# Mutating a nanobody against a Clostridioides difficile oxidoreductase

The target is an SDR family NAD(P)-dependent oxidoreductase from Clostridioides difficile, possibly just one domain of it. The binder is a 115-residue nanobody. Every structure here is a computed model, and every outcome is a prediction, not a measurement.

Target sequence: MRKVALVVGGGRSLGEYLSKHLAKVGYNVAIADLNEDNAKKVAEEIKTEFGCKSVGYGCNAIDERQVISTVKAIENDFDRIDLLVYNAGVAVSNKLTDFGY

Starting nanobody: EVQLVESGGGLVQAGESLRLSCAASGSLYNIQIMGWYRQPPGKQREGVAAINSDNEAFYAESVKGRFAISKANAKNTVYLQMNSLRPEDTAVYYCKVRASGINYWGQGTQVTVSS

Predicted starting complex, target first:
Amino acid sequence: MRKVALVVGGGRSLGEYLSKHLAKVGYNVAIADLNEDNAKKVAEEIKTEFGCKSVGYGCNAIDERQVISTVKAIENDFDRIDLLVYNAGVAVSNKLTDFGY
Amino acid sequence: EVQLVESGGGLVQAGESLRLSCAASGSLYNIQIMGWYRQPPGKQREGVAAINSDNEAFYAESVKGRFAISKANAKNTVYLQMNSLRPEDTAVYYCKVRASGINYWGQGTQVTVSS
Repeated sequence: MRKVALVVGGGRSLGEYLSKHLAKVGYNVAIADLNEDNAKKVAEEIKTEFGCKSVGYGCNAIDERQVISTVKAIENDFDRIDLLVYNAGVAVSNKLTDFGY
Repeated sequence: EVQLVESGGGLVQAGESLRLSCAASGSLYNIQIMGWYRQPPGKQREGVAAINSDNEAFYAESVKGRFAISKANAKNTVYLQMNSLRPEDTAVYYCKVRASGINYWGQGTQVTVSS
């Protein structure tokens, strides 16, 4: 069963690269981004390039209610989350945070 | 030397079906992914469908439910069944195979769907 990574900020720049790399190494990838269209575009590319499950979500990561709602949608779509990657922007390092928000 | 050869393209009417085939000449080892891309007129090449080594199929949302990818492992061949074709499916269709970490591309086959 493939592990599932959630990449917050995964629809842009470094987050897009990280999302594609995780797909390449064997993860199914949930992509959350403030720009829903970008998240969906990256997810589409991942599906056909790496042959794995990927779904994009629009989410304002500083809005706790949106984060909770998004995590619930991801758990419904993927049944699990094994890795959480925060990409809080170009100037901020990514970090692993609590699953189950 | 490995070459991928697509076949099955052509001119069809909207609503009709086509089946594309892509066969590898030569020896391919450790096939990881087989798939189809397309390049519509004046647009960038985009992924259409992929099938992985676990026989799981993945589709672009624009073709899900209409296209079906399959493969014949013994023949190193991948197929794309295209049903309910639309004018926007008009494109050059390319076969892609990833094997032993190397990406192989076919030369493309034209699919034209007229209204």

Numbering runs sequentially along each chain, without an antibody numbering scheme.

The starting design sits where a target helix (E44 to F50) gives way to a loop (G51 to K53). In the binder's CDR1, I33 rests against target F50. In CDR2, A50 meets target T48, N52 hydrogen-bonds to the G51 backbone, F58 lies across K47 and the loop, and Y59 makes a backbone hydrogen bond with K47. Framework E61 makes one with target E44, despite their like charges, while CDR3's R98 sits near the similarly positive K24 on another target helix.

Mutations are always in the binder. Each variant is built on and compared with the incumbent, the best design so far.

## I33N and Y59P

Q: I33 rests on target F50, and Y59 has a backbone hydrogen bond with target K47. Would I33N with Y59P hurt the binder's grip?

A: No, it is predicted to improve it, and this variant becomes the incumbent. N33 stays against F50 and adds a hydrogen bond to its backbone, while binder K96 gains one to the target E49 backbone. P59 only grazes E44 and K47. Helix ends expose backbone carbonyls, so satisfying them may explain the gain, though neither mutation is tested alone.

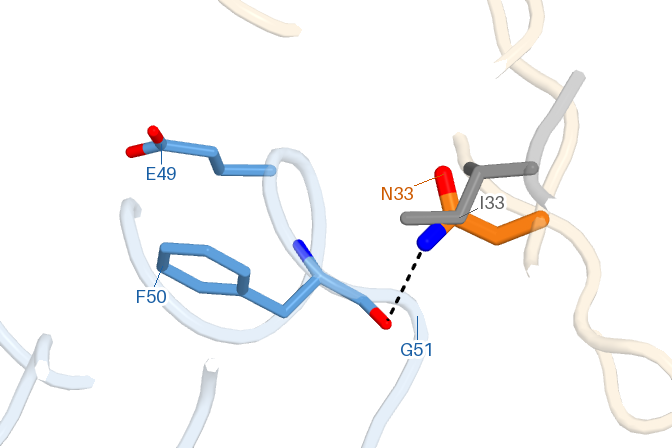
I33N beside target E49, F50 and G51, with the old side chain gray, the new one orange and target residues blue. Dashes in these pictures mark polar contacts in a single prediction; a bond that most other predictions lack is treated as absent in the text.

## N33P and F58H

Q: N33 bonds to the target F50 backbone, and F58 covers target K47 and the loop. Is binding increased, decreased or unchanged by N33P with F58H?

A: Greatly decreased, by prediction. No reliable binding arrangement emerges. Proline cannot donate a hydrogen bond, and histidine offers a smaller, more polar ring; either could be responsible.

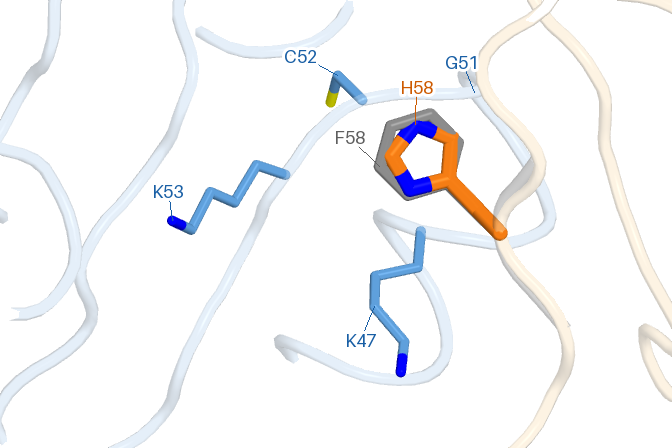
F58H overlaid on the earlier complex, near target K47 and G51 to K53.

## N52D and F58W

Q: N52 bonds to the target G51 backbone, beside the patch under F58. Would N52D with F58W help or hurt?

A: Hurt, and badly, in the model, which cannot place the binder with confidence. Aspartate lacks asparagine's hydrogen-bond donor, and tryptophan adds bulk, but their effects cannot be separated.

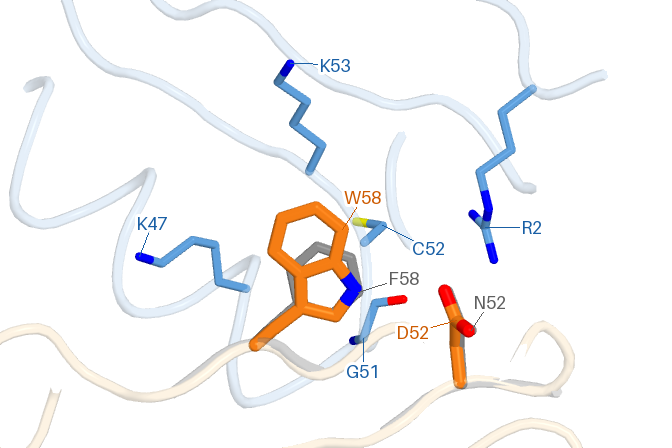
N52D and F58W overlaid on the earlier complex, near target R2, K47 and G51 to K53.

## F58Y and P59Y

Q: F58 lies on target K47 and the loop, while P59 brushes E44 and K47. Does F58Y with P59Y weaken or strengthen the association?

A: It is predicted to weaken it sharply, leaving no dependable docking. The contacts do not explain why an added hydroxyl and a return to the original Y59 cost so much.

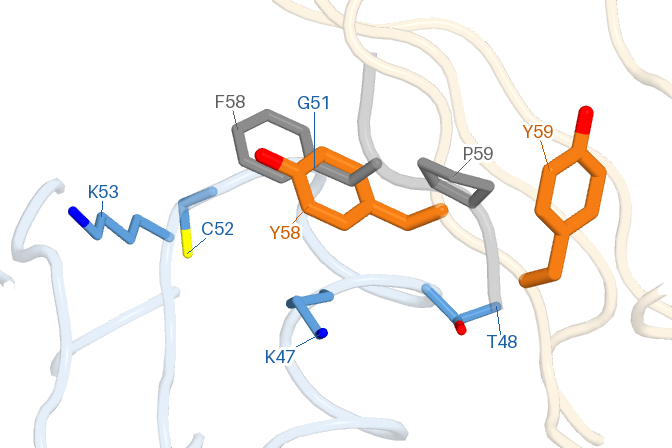
F58Y and P59Y near target K47, T48 and G51 to K53.

## N33S and P59Y

Q: N33 bonds to target F50, and P59 lightly meets E44 and K47. How does N33S with P59Y look for binding?

A: Poor: predicted binding deteriorates steeply, and the binder's position becomes uncertain. Serine may be too short to replace asparagine's hydrogen bond, although P59Y clouds that inference.

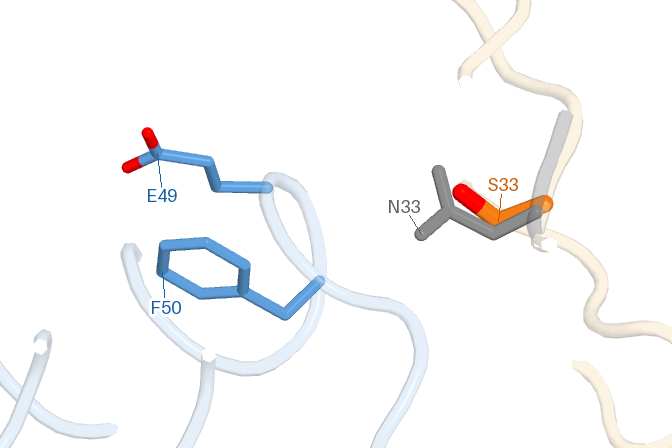
N33S beside target E49 and F50.

## N33R and N52T

Q: N33 and N52 bond to the target backbone at F50 and G51. Would N33R with N52T hurt the grip?

A: Yes, it is expected to weaken binding greatly. No convincing complex forms. Long arginine and branched threonine probably cannot put their donors where the asparagines do.

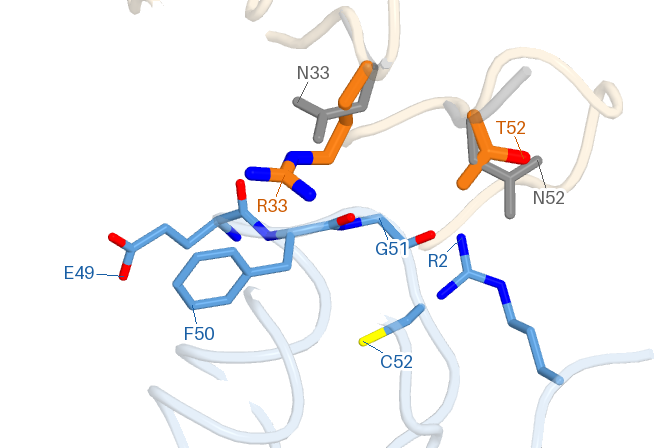
N33R and N52T overlaid on the earlier complex, near target R2 and E49 to C52.

## R98L and G101L

Q: In CDR3, R98 only skims target K24, and G101 has no lasting contact. Is binding increased, decreased or unchanged by R98L with G101L?

A: Increased, by prediction, making this the incumbent. Both leucines settle against K24, and L101 also reaches V25 and makes a backbone hydrogen bond with K24. Binder Q32 gains a bond to the K24 backbone, while a salt bridge between binder E61 and target K47 disappears. Removing a like charge and covering the greasy stem of the lysine plausibly outweigh that loss.

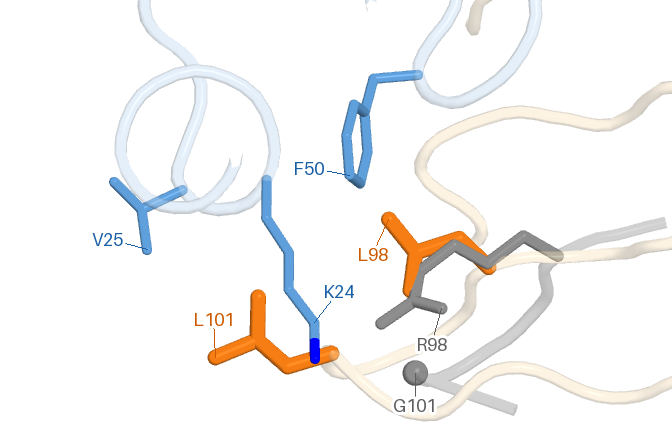
R98L and G101L near target K24, V25 and F50.

## L98I and L101I

Q: L98 rests on target K24, and L101 on K24 and V25. Would L98I with L101I help or hurt?

A: Hurt severely, according to the model, which finds no trustworthy placement. Isoleucine is just as greasy but branches nearer the backbone, suggesting that shape matters at one or both positions.

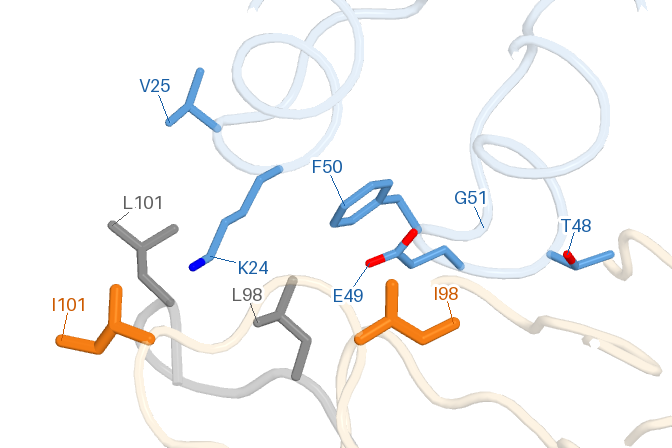
L98I and L101I overlaid on the earlier complex, near target K24, V25 and T48 to G51.

## F58D and L101D

Q: F58 covers target K47 and the loop, and L101 covers K24 and V25. Does F58D with L101D weaken or strengthen the association?

A: It weakens the predicted association greatly, and the docking becomes unreliable. Acids might seem natural partners for lysines, but short, charged aspartates probably cannot replace the lost nonpolar surface.

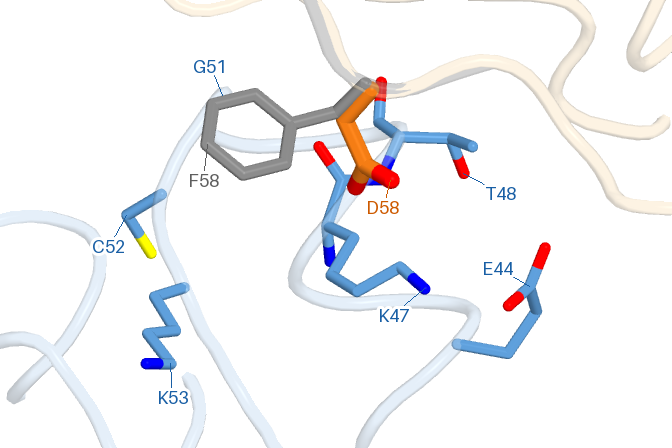
F58D overlaid on the earlier complex, near target E44, K47, T48 and G51 to K53.

## Y29S, F58Y and N103T

Q: Y29 in CDR1 and N103 in CDR3 have no persistent target contacts, while F58 lies on K47 and the loop. How do Y29S, F58Y and N103T look together?

A: Promising: predicted binding improves, and this becomes the incumbent. Y58 keeps the same partners, S29 still makes no lasting contact, and T103 grazes target K24. These small differences do not explain the gain, but they show that F58Y, seen earlier in a much weaker variant, can be accommodated.

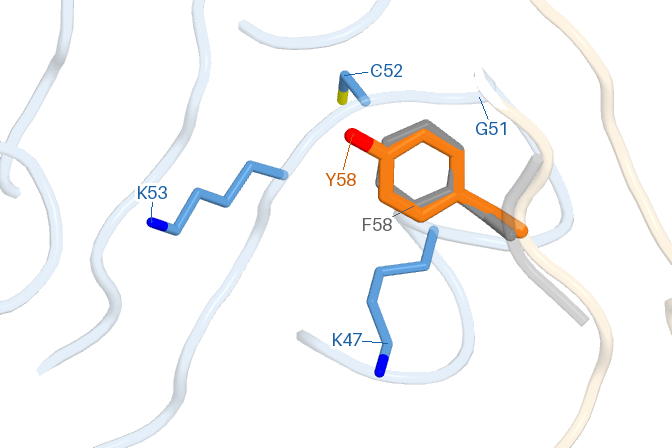
F58Y against target K47 and G51 to K53.

## Y58F and P59Y

Q: Y58 covers target K47 and the loop, and P59 now brushes E44 and T48. Would Y58F with P59Y hurt the grip?

A: No, predicted binding holds about steady, and the incumbent stays. F58 covers the same patch, and Y59 lightly meets E44, K47 and T48. Binder E61 loses its backbone bond with E44, and binder K64 comes near the like-charged K47. Neither the hydroxyl at 58 nor the proline at 59 appears essential here.

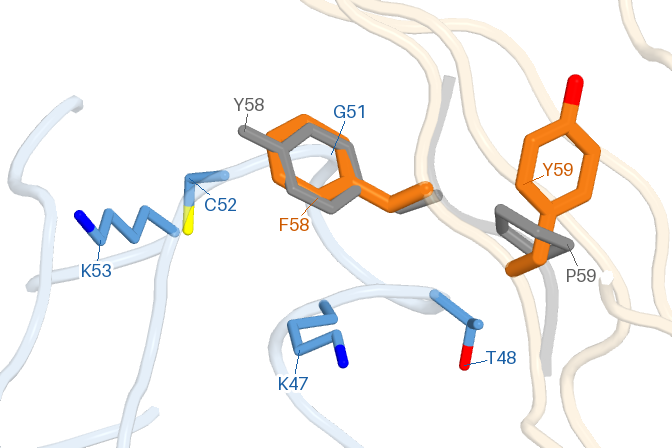
Y58F and P59Y near target K47, T48 and G51 to K53.

## A50V, Y58K and L101Y

Q: Binder A50 meets target T48, Y58 covers K47 and the loop, and L101 covers K24 and V25. Is binding increased, decreased or unchanged by A50V, Y58K and L101Y?

A: Heavily decreased, by prediction, with no credible arrangement. Valine and tyrosine may crowd their sites, and K58 would put a positive charge near target K47 and K53. Any of these could contribute.

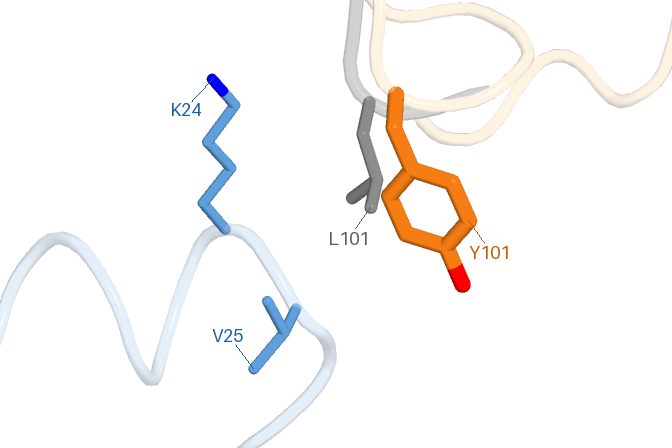
L101Y overlaid on the earlier complex, beside target K24 and V25.

## N33D and P59R

Q: N33 bonds to the target F50 backbone, and P59 skims E44 and T48. Would N33D with P59R help or hurt?

A: Hurt considerably, in the model, leaving the binder's placement unresolved. Aspartate keeps asparagine's shape but cannot donate to a carbonyl, and brings negative charge near target E49. The arginine's share is unknown.

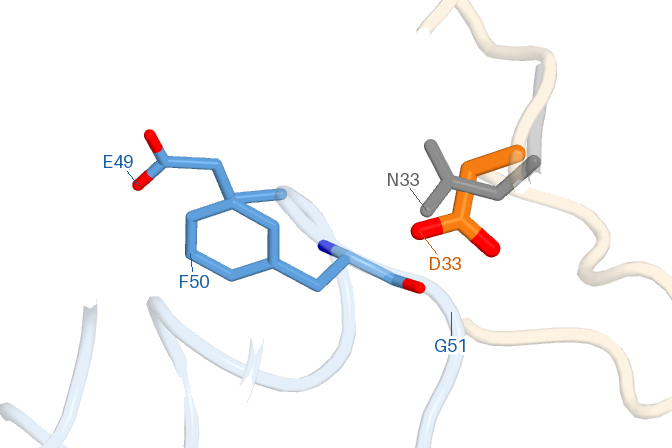
N33D overlaid on the earlier complex, near target E49, F50 and G51.

## N33A and Y58W

Q: N33 rests on and bonds to target F50, while Y58 covers K47 and the loop. Does N33A with Y58W weaken or strengthen the association?

A: It is predicted to weaken it, though the binder stays in place. A33 still meets F50 but makes no hydrogen bond, and W58 keeps tyrosine's partners. Binder K96 trades its bond to the E49 backbone for a salt bridge with that residue. The lost backbone bonds are a plausible cause, though tryptophan may also contribute.

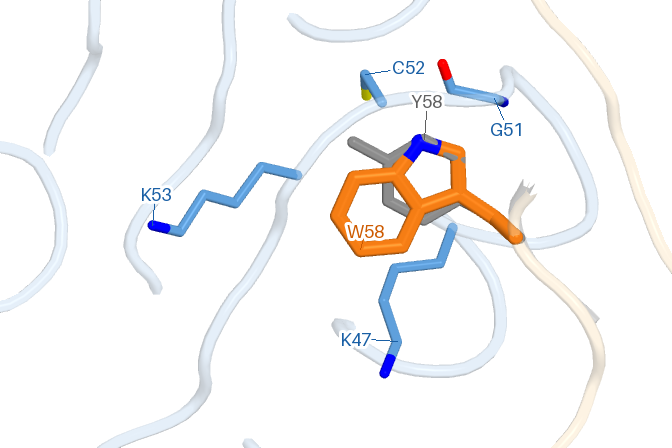
Y58W against target K47 and G51 to K53.

## N33Q and Y58H

Q: N33 bonds to target F50, and Y58 spans K47 and the loop. How does N33Q with Y58H look for binding?

A: Poor: predicted binding falls a long way, with no well-defined complex. Glutamine's extra carbon may misplace the amide, and histidine may cover the loop less well.

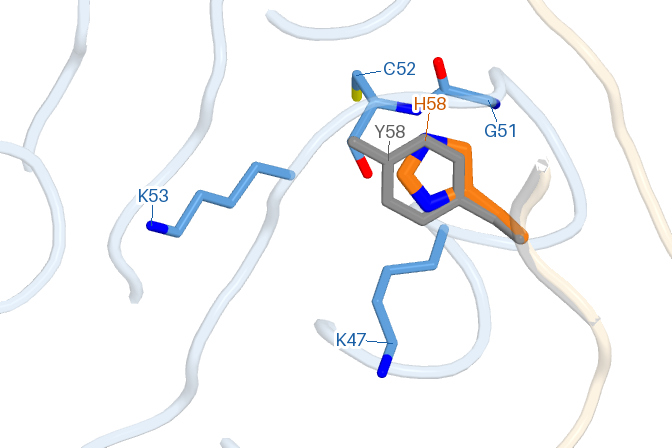
Y58H overlaid on the earlier complex, near target K47 and G51 to K53.

## N33Q, Y58L and P59E

Q: N33 holds target F50, Y58 covers K47 and the loop, and P59 grazes E44 and T48. Would N33Q, Y58L and P59E hurt the grip?

A: Yes, they are predicted to weaken it greatly. The binder docks differently: Q33 rests on and bonds to target Y86, L58 meets L34, A61 and I62, and E59 makes a backbone hydrogen bond with N60. The move more likely reflects loss of the original fit than discovery of a useful site.

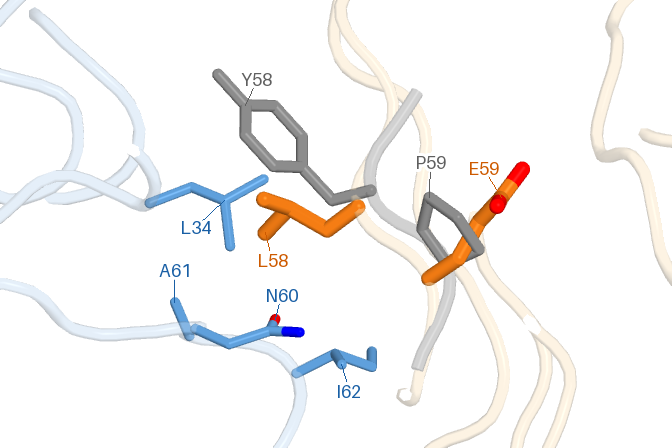
Y58L and P59E near target L34, N60, A61 and I62, with the old binder overlaid on the new arrangement.

## N33L and T103Y

Q: N33 rests on and bonds to target F50, and T103 skims K24. Is binding increased, decreased or unchanged by N33L with T103Y?

A: Greatly decreased, by prediction. Both L33 and Y103 lie against F50, but the hydrogen bond from position 33 is gone. Extra nonpolar contact apparently does not replace it, although the bulky tyrosine could carry its own cost.

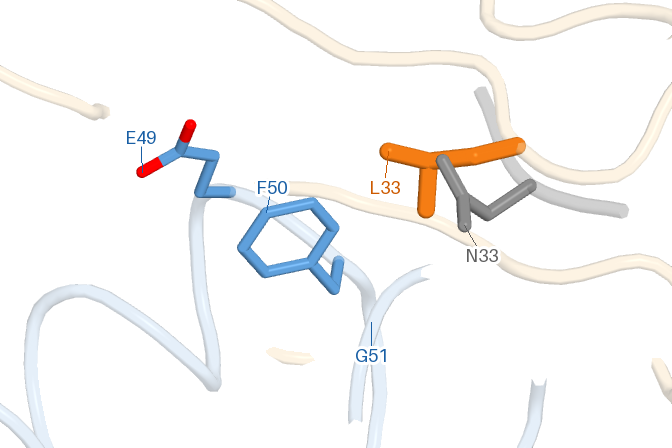
N33L beside target E49, F50 and G51.

## The best design

The best design is the incumbent established by Y29S, F58Y and N103T, which also carries I33N, Y59P, R98L and G101L. Its predicted binding is far better than the start's, and its modelled interface is moderately confident.

Final nanobody: EVQLVESGGGLVQAGESLRLSCAASGSLSNIQNMGWYRQPPGKQREGVAAINSDNEAYPAESVKGRFAISKANAKNTVYLQMNSLRPEDTAVYYCKVLASLITYWGQGTQVTVSS

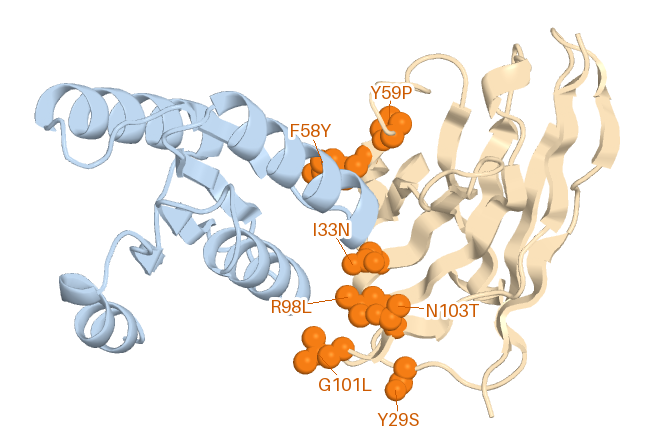
The final complex, with the target pale blue, the binder pale orange and side chains that differ from the start as orange spheres.

## What this target wants

The predictions favor hydrogen bonds to the target backbone around the helix end: binder K96 to E49, N33 to F50 and N52 to G51. Asparagine is the preferred residue at 33. Every variant replacing it fares worse, as do both replacing N52, although all carry other mutations.

They also favor phenylalanine or tyrosine at binder position 58, across target K47 and the loop, and leucines at 98 and 101 against the K24 and V25 patch, where binder Q32 adds a bond to the K24 backbone. Binder A50 on target T48, Y37 on E49 and E61 at E44 complete the interface. Position 59 is peripheral, accepting proline or, in some settings, tyrosine.

The models argue against charged residues or histidine at 58, aspartate or tyrosine at 101, swapping both leucines for isoleucine, and giving up backbone hydrogen bonds for extra greasy contact. Because the mutations come in groups, these warnings apply most firmly to the combinations tried.